Side-chain swaps in a nanobody against bis(5'-nucleosyl)-tetraphosphatase

The target, bis(5'-nucleosyl)-tetraphosphatase (symmetrical) from Cardiobacterium: MAILAIGDVHGHYEALLRLLDKAGYGDGDELWFVGDLVNRGPDSAGVLRFVHGLARKRVVLGNHDFSILVQAQRFPGNKLQASTLEVLQADDGEELIDGLRKFPLLYADTRLQTVMSHAGLFPQWSLEQGQAASAAVSAQLRGSGYRDFLREIFGNLPNQWSSELRGMDYWRFAVNAFCRMRYLNEDGSLNLEAKDKPKKTKGLQPWFSVAQTCGWRQLFGHWASLGLRTEGNIVCLDGGYAWGGQLAAYDVENRRLAATLSAK

The starting nanobody, numbered sequentially along its chain: QVQLQESGGGLVQAGGSLRLSCAASGSISKIAATGWYRQAPGKEREFVAGILRNGRTDYADSVKGRFTISRDNDTVYLQMNSLKPEDTAVYYCAALEPNYSNDGYVTEYWGQGTQVTVSS

Computed backbone of the complex, before any changes:
Amino acid sequence: MAILAIGDVHGHYEALLRLLDKAGYGDGDELWFVGDLVNRGPDSAGVLRFVHGLARKRVVLGNHDFSILVQAQRFPGNKLQASTLEVLQADDGEELIDGLRKFPLLYADTRLQTVMSHAGLFPQWSLEQGQAASAAVSAQLRGSGYRDFLREIFGNLPNQWSSELRGMDYWRFAVNAFCRMRYLNEDGSLNLEAKDKPKKTKGLQPWFSVAQTCGWRQLFGHWASLGLRTEGNIVCLDGGYAWGGQLAAYDVENRRLAATLSAK
Amino acid sequence: QVQLQESGGGLVQAGGSLRLSCAASGSISKIAATGWYRQAPGKEREFVAGILRNGRTDYADSVKGRFTISRDNDTVYLQMNSLKPEDTAVYYCAALEPNYSNDGYVTEYWGQGTQVTVSS
Repeated sequence: MAILAIGDVHGHYEALLRLLDKAGYGDGDELWFVGDLVNRGPDSAGVLRFVHGLARKRVVLGNHDFSILVQAQRFPGNKLQASTLEVLQADDGEELIDGLRKFPLLYADTRLQTVMSHAGLFPQWSLEQGQAASAAVSAQLRGSGYRDFLREIFGNLPNQWSSELRGMDYWRFAVNAFCRMRYLNEDGSLNLEAKDKPKKTKGLQPWFSVAQTCGWRQLFGHWASLGLRTEGNIVCLDGGYAWGGQLAAYDVENRRLAATLSAK
Repeated sequence: QVQLQESGGGLVQAGGSLRLSCAASGSISKIAATGWYRQAPGKEREFVAGILRNGRTDYADSVKGRFTISRDNDTVYLQMNSLKPEDTAVYYCAALEPNYSNDGYVTEYWGQGTQVTVSS
């Protein structure tokens, strides 16, 4: 039985199925998803139905998954994603959204000494601090106040970590770290504006280039311009399929790509 | 092509009511949502209320409890009660069509707008 970790799917349900066939996925295998299941591709509802129907899965939320959760609460004045309307119009749309909001921001596998998050585990956090932050956000997403939480969660600040962060400040920092992180400023705070690959971004540090408090292998996505990459214990699975790159299935136990699918 | 015709605007005293209508015509089979937006002078356009094809509704916080959006056939209504001077704006109807070629953003079709003026 294999464990296959899947890069950012972005609503490309047909491509996901072809990737899994190419990887030899079958009954008894387990799928891990680094998040960004939805948006940009034409069948976010299909991806969600497939993921919700899996018996053996681990899923973490990405920034686009959060975006559809937020947009489902109210329509913004612009930049509404087509997949928000497609999911909400489906007969099972509310169930798909309810299932999506219940996924965590971090998964930790002790046997494999591996953590998975959409953007990465914030370098200053121990595993225990990351698990606590993910649990705190999940409690909000699973609680009766989740609509108010989603209405207020978006924002770029605070971007500097402090053990004194509380409430919305703590939750917003955690969501930004788990879902949007790429670069850190020199003082270790989040830089949420720079999105280019490292060789084009002077004066900023890729989050994985600084000392990591947690020493476990990290599987993540989010950073399409970084691309499919392994650097020590850091494994980026976002090949940028939604932008003409690749969709990847990674064999977690054997530490190698099992399959890729080019968007062509 | 989708065409939207708003009606029902006008002048009303604070505390009064108006009912806006947005009649849609043309290639409307792909429209997934219809909404009302408003723009006061010197301000950016803001969301007021929306209704999905499946009947789900949503409202801006500033109008909840006072405004009700509804649909009858191809016409979407906005019932505006307990109007305040702050509600004075041009109200636009918009129809939203999913469009995966537009970077994943919806295609927006807009009406011409109808003026609502609430005097104190």

Every structure and outcome here is a computed prediction, with no experiment to confirm it.

1. The first variant combines A33K, L52F and Y105T. In the starting binder, A33 (CDR1) rests on target L85, L52 (CDR2) on target F75 and L88, and Y105 (CDR3) on target K79 and Q81. At a quick pass, the swaps seem to hurt predicted binding badly, and the starting design remains the baseline. No reliable bound arrangement emerges. A long, charged lysine may fit poorly beside a leucine, but the swaps cannot be judged separately.

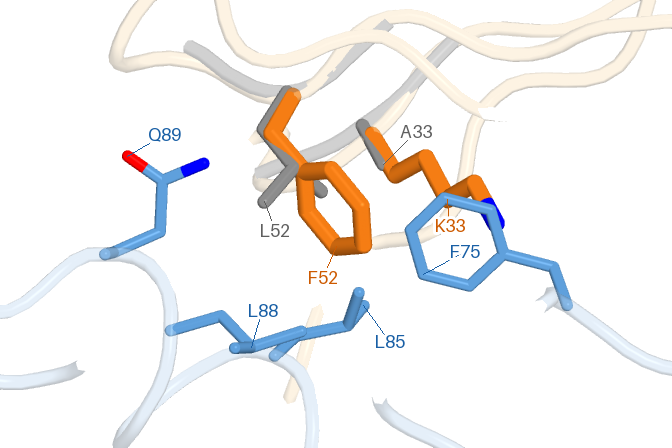
Close-up of L52F and A33K laid onto the earlier design's pose, with old side chains gray, new ones orange, and target F75, L85, L88 and Q89 blue. Dashes in these pictures mark polar contacts in a single prediction; the discussion ignores those that don't recur across predictions.

2. L96F changes a CDR3 leucine that only grazes target L80 and L85. Our model suggests that it enhances recognition of the target, so it enters the baseline. The phenylalanine settles against target L80, probably because its broad ring fills space the leucine leaves open. Binder Y37 gains a hydrogen bond to the target F75 backbone and binder W110 meets target G77, although binder N54 and R56 lose their bonds to the target backbone at L88 and A72.

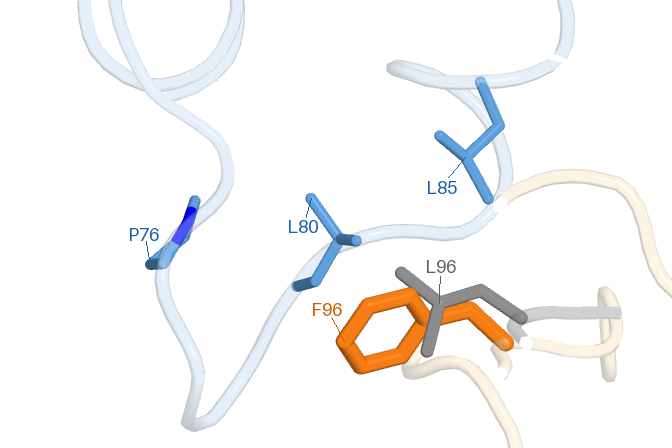
Close-up of L96F with target P76, L80 and L85.

3. G50I, R56H and D58H all fall in CDR2. G50 and D58 have no consistent partner in this baseline, while R56 brushes target A72, L88 and E94. As a result of the swaps, predicted affinity is lost, and they are dropped. H56 hydrogen-bonds to target D91, H58 bonds to target E94 and the L88 backbone, and I50 skims target R74. However, the binder shifts, and its A33 and Y37 lose their hold on target L85, F75 and G77. The new bonds apparently fail to repay that cost.

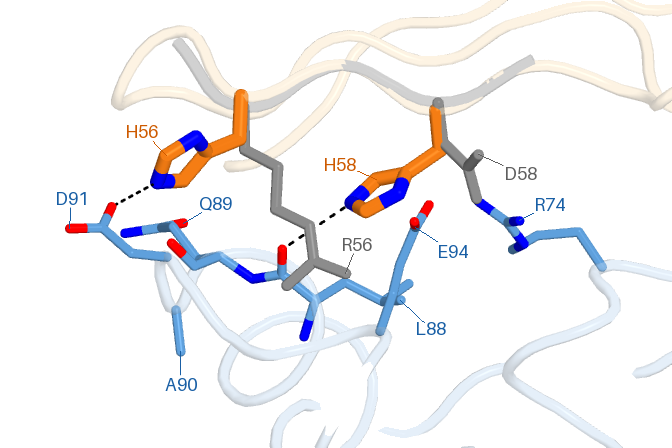
Close-up of R56H and D58H, the old binder laid onto the new pose, with target R74, L88, Q89, D91 and E94.

4. Next come L52S, N54S and D103N. L52 lies against target F75, L88 and Q89, N54 (CDR2) hydrogen-bonds with target Q89, and D103 (CDR3) lightly touches target R40 and Q81. On a quick look, this set seems very harmful to predicted binding, and the baseline holds. The model finds no convincing placement. Stripping nonpolar surface from position 52 is one plausible cause among the three changes.

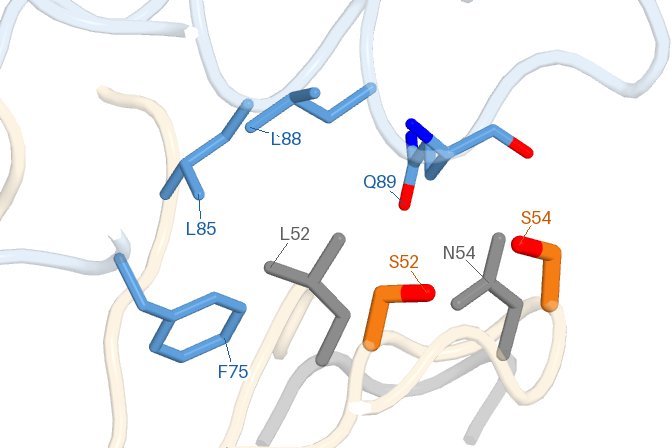
Close-up of L52S and N54S with target F75, L85, L88 and Q89.

5. This variant carries N54E, Y100H and V106L. N54 bonds with target Q89, while in CDR3, Y100 covers target G41, P42 and A82 and hydrogen-bonds to target E86. V106 sits against target L80 and A82, pairing backbones with L80. The model suggests that the trio strongly hinders recognition, so none is kept. The complex is too uncertain to read, leaving the new charge, the smaller ring and the longer side chain all suspect.

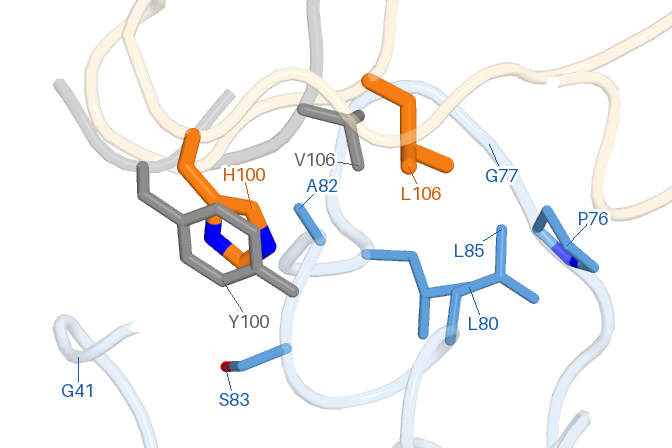
Close-up of Y100H and V106L with target G41, L80, A82, S83 and L85.

6. P98A replaces a CDR3 proline in faint contact with target A82. Predicted affinity falls as a result, and the proline stays. The alanine reaches target L85, but binder A33 loses that residue and binder Y37 lets go of target F75 and G77. Proline restricts the backbone, so its value may lie in shaping the loop.

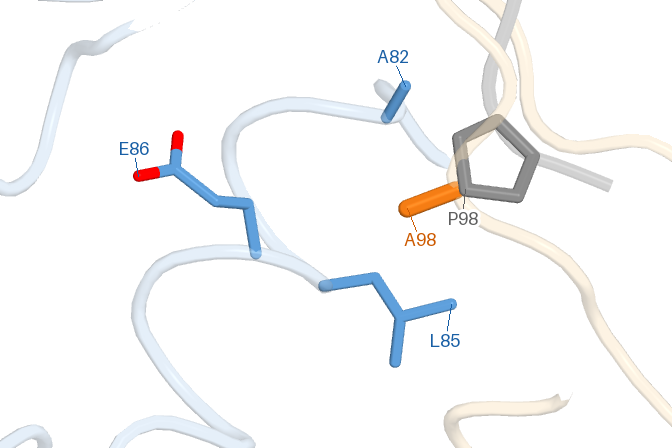
Close-up of P98A with target A82, L85 and E86.

7. Y100F removes the hydroxyl from the tyrosine that covers target G41, P42 and A82 and bonds to target E86. At a quick pass, it seems to help predicted binding, and it joins L96F in the baseline. The ring keeps its partners and now also presses against target S83 and E86. Elsewhere, binder A33 meets target F75, and the hydrogen bond from binder Y37 moves to the target P76 backbone. Close fit probably matters more here than the hydroxyl, which must shed water to make its bond.

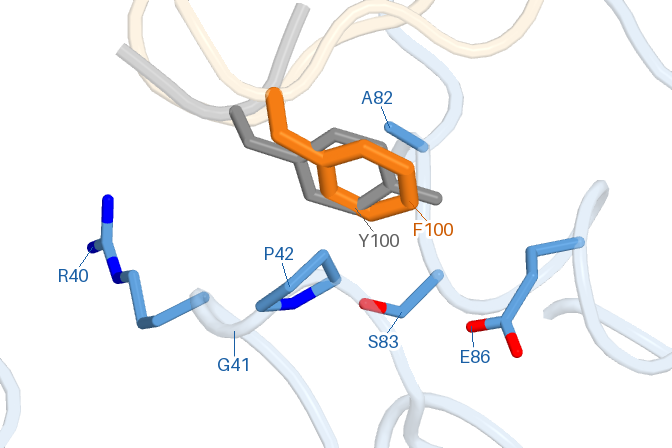
Close-up of Y100F with target G41, P42, A82, S83 and E86.

8. N54W swaps an asparagine that now hydrogen-bonds to the backbone of target L88 and A90 and leans on target Q89. Our model suggests that this severely hinders recognition, and it is discarded. Tryptophan touches Q89 and bonds to its backbone, and binder D103 gains a salt bridge to target R40, but the bonds to L88 and A90 disappear. A compact amide likely suits this helix end better than a bulky ring.

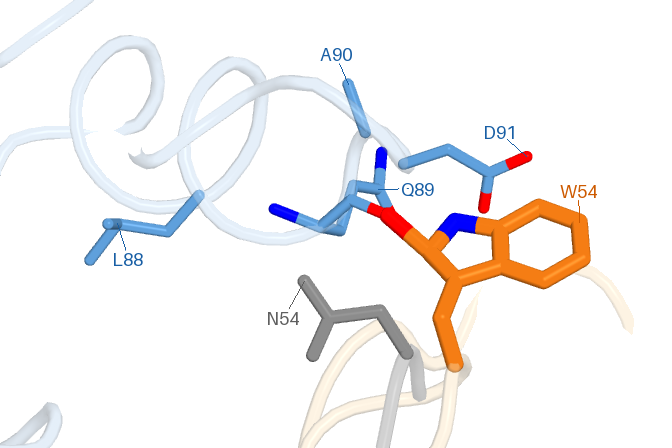
Close-up of N54W with target L88, Q89, A90 and D91.

9. V106K alters the valine that nestles against target L80 and L85 and pairs backbones with L80. As a result, much predicted affinity is lost, so valine remains. Lysine preserves the pairing, touches target P76 and L80 and bonds to the target N78 backbone, but gives up L85. Placing a charge beside these leucines probably costs more than the added bond returns.

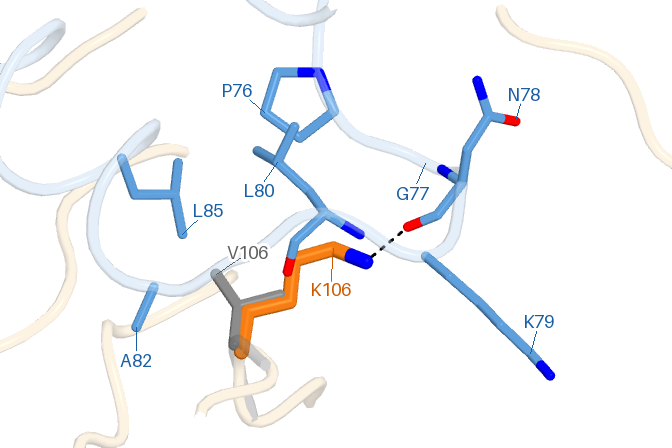
Close-up of V106K with target P76, N78, L80 and L85.

10. T34W enlarges a CDR1 residue that only brushes target F75. A quick assessment indicates that it hurts predicted binding, and the baseline stands. Tryptophan has no firmer contact with F75, while hydrogen bonds from binder Y37 to target P76 and from binder N54 to target A90 are lost. Other contacts form, so the cause is unclear, though the bulk may disturb neighboring residues.

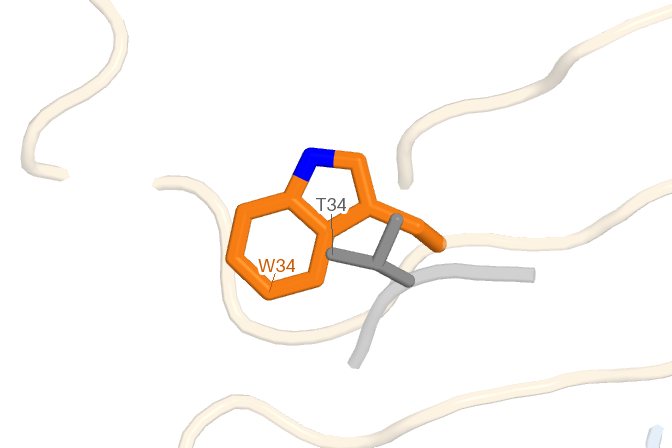
Close-up of T34W, with no target residue near enough to be drawn.

11. V106A shortens the valine lying against target L80 and L85. The model suggests that it hinders recognition, and it is set aside. The backbone bond to L80 survives, but the snug contact with both leucines does not. Together with the lysine result, this implies that the position needs a nonpolar side chain with enough reach.

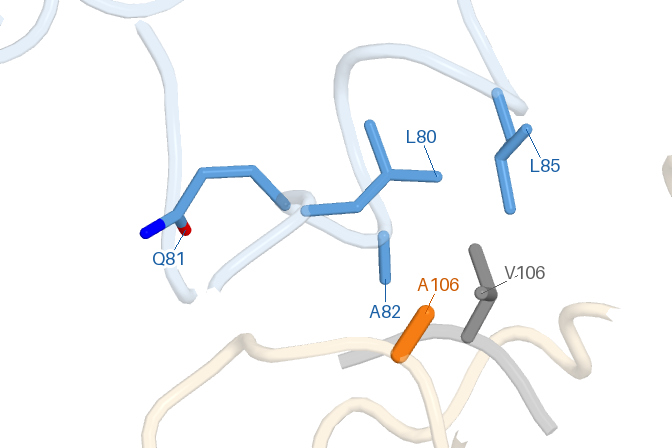
Close-up of V106A with target L80, Q81, A82 and L85.

12. E97I replaces a CDR3 glutamate that skims target L85. Predicted affinity is neither appreciably gained nor lost, so the baseline keeps E97. Isoleucine also just skims L85, probably engaging too little for its nonpolar character to matter.

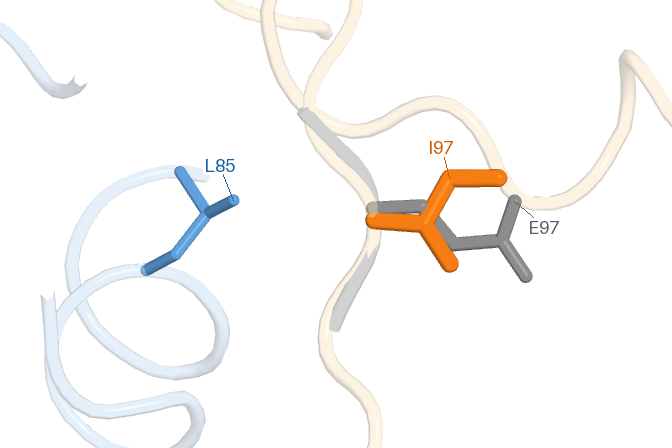
Close-up of E97I with target L85.

13. A33R, G35Y and D58G change residues around target F75. A33 rests on it, G35 (CDR1) grazes it, and D58 both touches it and bonds to its backbone. At first pass, the combination seems to hurt predicted binding greatly and is not retained. No dependable pose is found. Arginine and tyrosine may crowd a spot occupied by very small residues, though the loss of D58 could contribute.

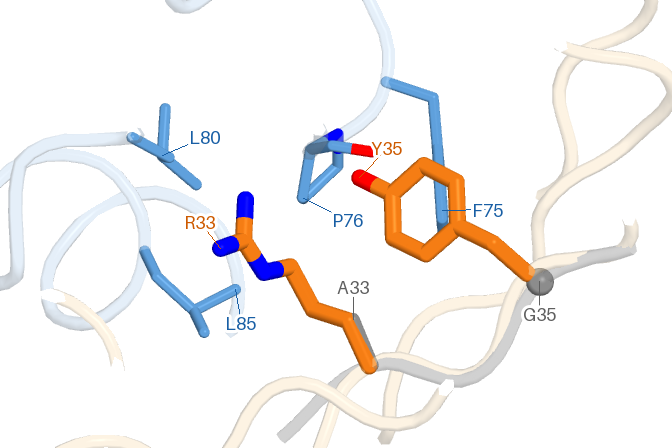
Close-up of A33R and G35Y laid onto the earlier design's pose, with target F75, P76, L80 and L85.

14. A32G, L52Y and D58T are tried together. A32 (CDR1) contacts target L85 and Q89, L52 contacts target F75, P76 and L88, and D58 bonds to the target F75 backbone. Our model suggests that they enhance recognition, and all three enter the baseline. Y52 keeps the leucine's partners and adds L85, while G32 retains only light contact and T58 has no stable partner. Binder R56 now meets target E94, and binder F96 meets target F75. A larger ring could cover this nonpolar patch better, but no swap can take sole credit.

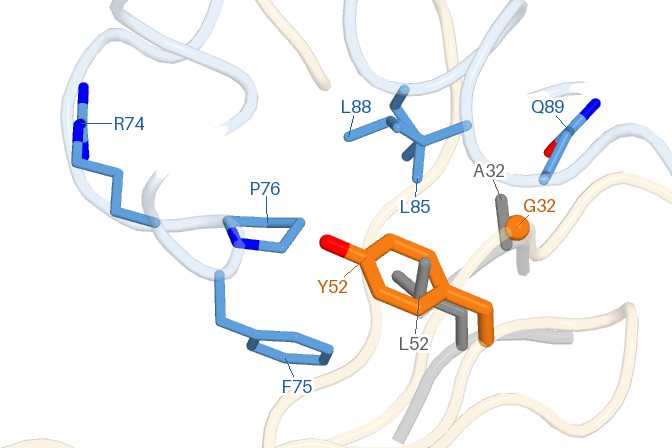
Close-up of L52Y and A32G with target F75, P76, L85, L88 and Q89.

15. T34W is tried on this baseline, where threonine still only brushes target F75. Predicted affinity stays about level, and the swap is not adopted. Tryptophan again makes little contact, and binder Y52 loses target P76. The contrast with variant 10 suggests that the cost of bulk here depends on the surrounding residues.

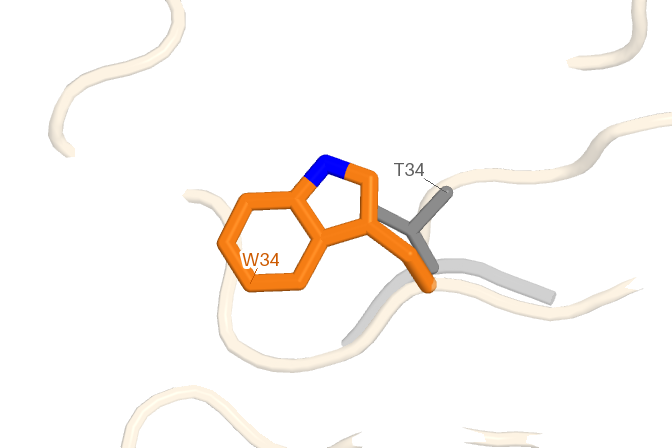
Close-up of T34W, with no target residue close enough to appear.

16. E97I also returns, with the glutamate still at the fringe of target L85. At a quick pass, it seems neutral for predicted binding, and the baseline is unchanged. Isoleucine's contact remains marginal, which probably explains the indifference.

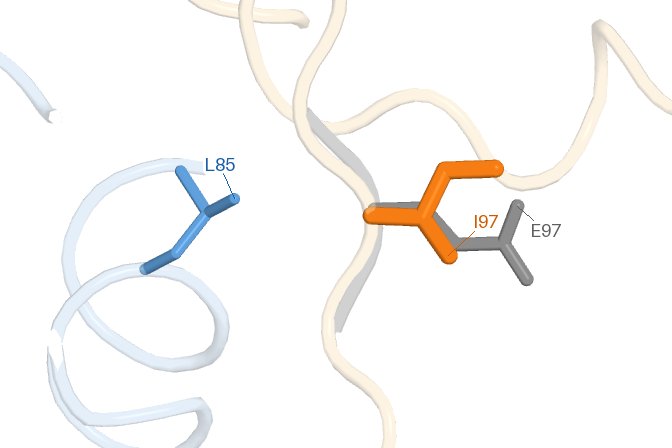
Close-up of E97I beside target L85.

17. Y52I, F100Y and Y105F alter three aromatic residues. Y52 spans target F75, P76, L85 and L88, F100 covers target G41, P42, A82, S83 and E86, and Y105 leans on target K79. The model suggests that these swaps sharply hinder recognition, so they are left out. The binder moves, and none of the new residues holds a lasting contact. Undoing Y100F and removing the ring at 52 may both contribute, but their shares are unknown.

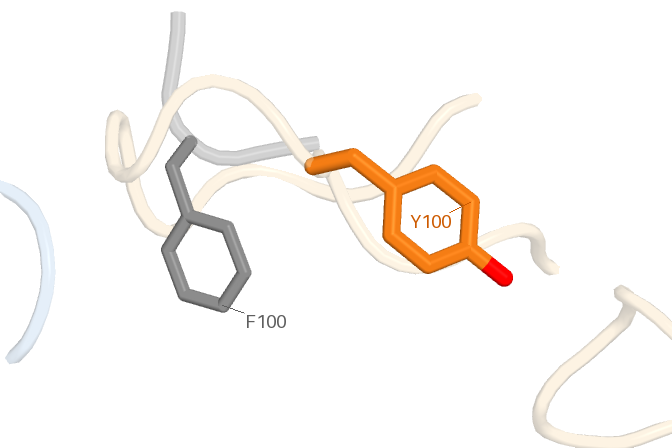
Close-up of F100Y, the old binder laid onto the new pose, with no target residue near enough to be drawn.

The best design is variant 14, carrying A32G, L52Y, D58T, L96F and Y100F. It has a confidently modelled interface and is predicted to bind far better than the start.

Its sequence: QVQLQESGGGLVQAGGSLRLSCAASGSISKIGATGWYRQAPGKEREFVAGIYRNGRTTYADSVKGRFTISRDNDTVYLQMNSLKPEDTAVYYCAAFEPNFSNDGYVTEYWGQGTQVTVSS

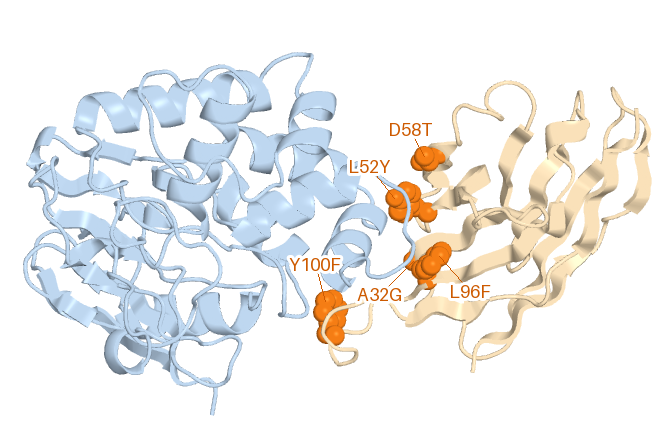
The whole final complex, with the target pale blue, the binder pale orange and side chains that differ from the start as orange spheres.

The predictions favor a binder that covers the nonpolar surface formed by target F75, P76, L80, L85 and L88. Binder A33, F47, Y52 and F96 gather around target F75, and binder F100 covers the neighboring patch at target G41, P42 and A82. Phenylalanine at binder positions 96 and 100 is supported by single swaps, whereas tyrosine at 52 is supported only as part of a combination.

They also favor valine at binder position 106 against the target's leucines, proline at 98, and asparagine at 54 for bonding to the target backbone at L88 and A90. Binder G104 and V106 pair backbones with target A82 and L80, binder Y37 bonds to the target P76 backbone, and binder R56 forms a salt bridge with target E94.

The predictions argue against lysine or alanine at binder position 106, tryptophan at 54 and alanine at 98. Long, charged residues at 33 look risky, though they appear only in combinations, and neither tryptophan at 34 nor isoleucine at 97 offers a gain. New hydrogen bonds appear to be a poor trade when they cost existing nonpolar contact.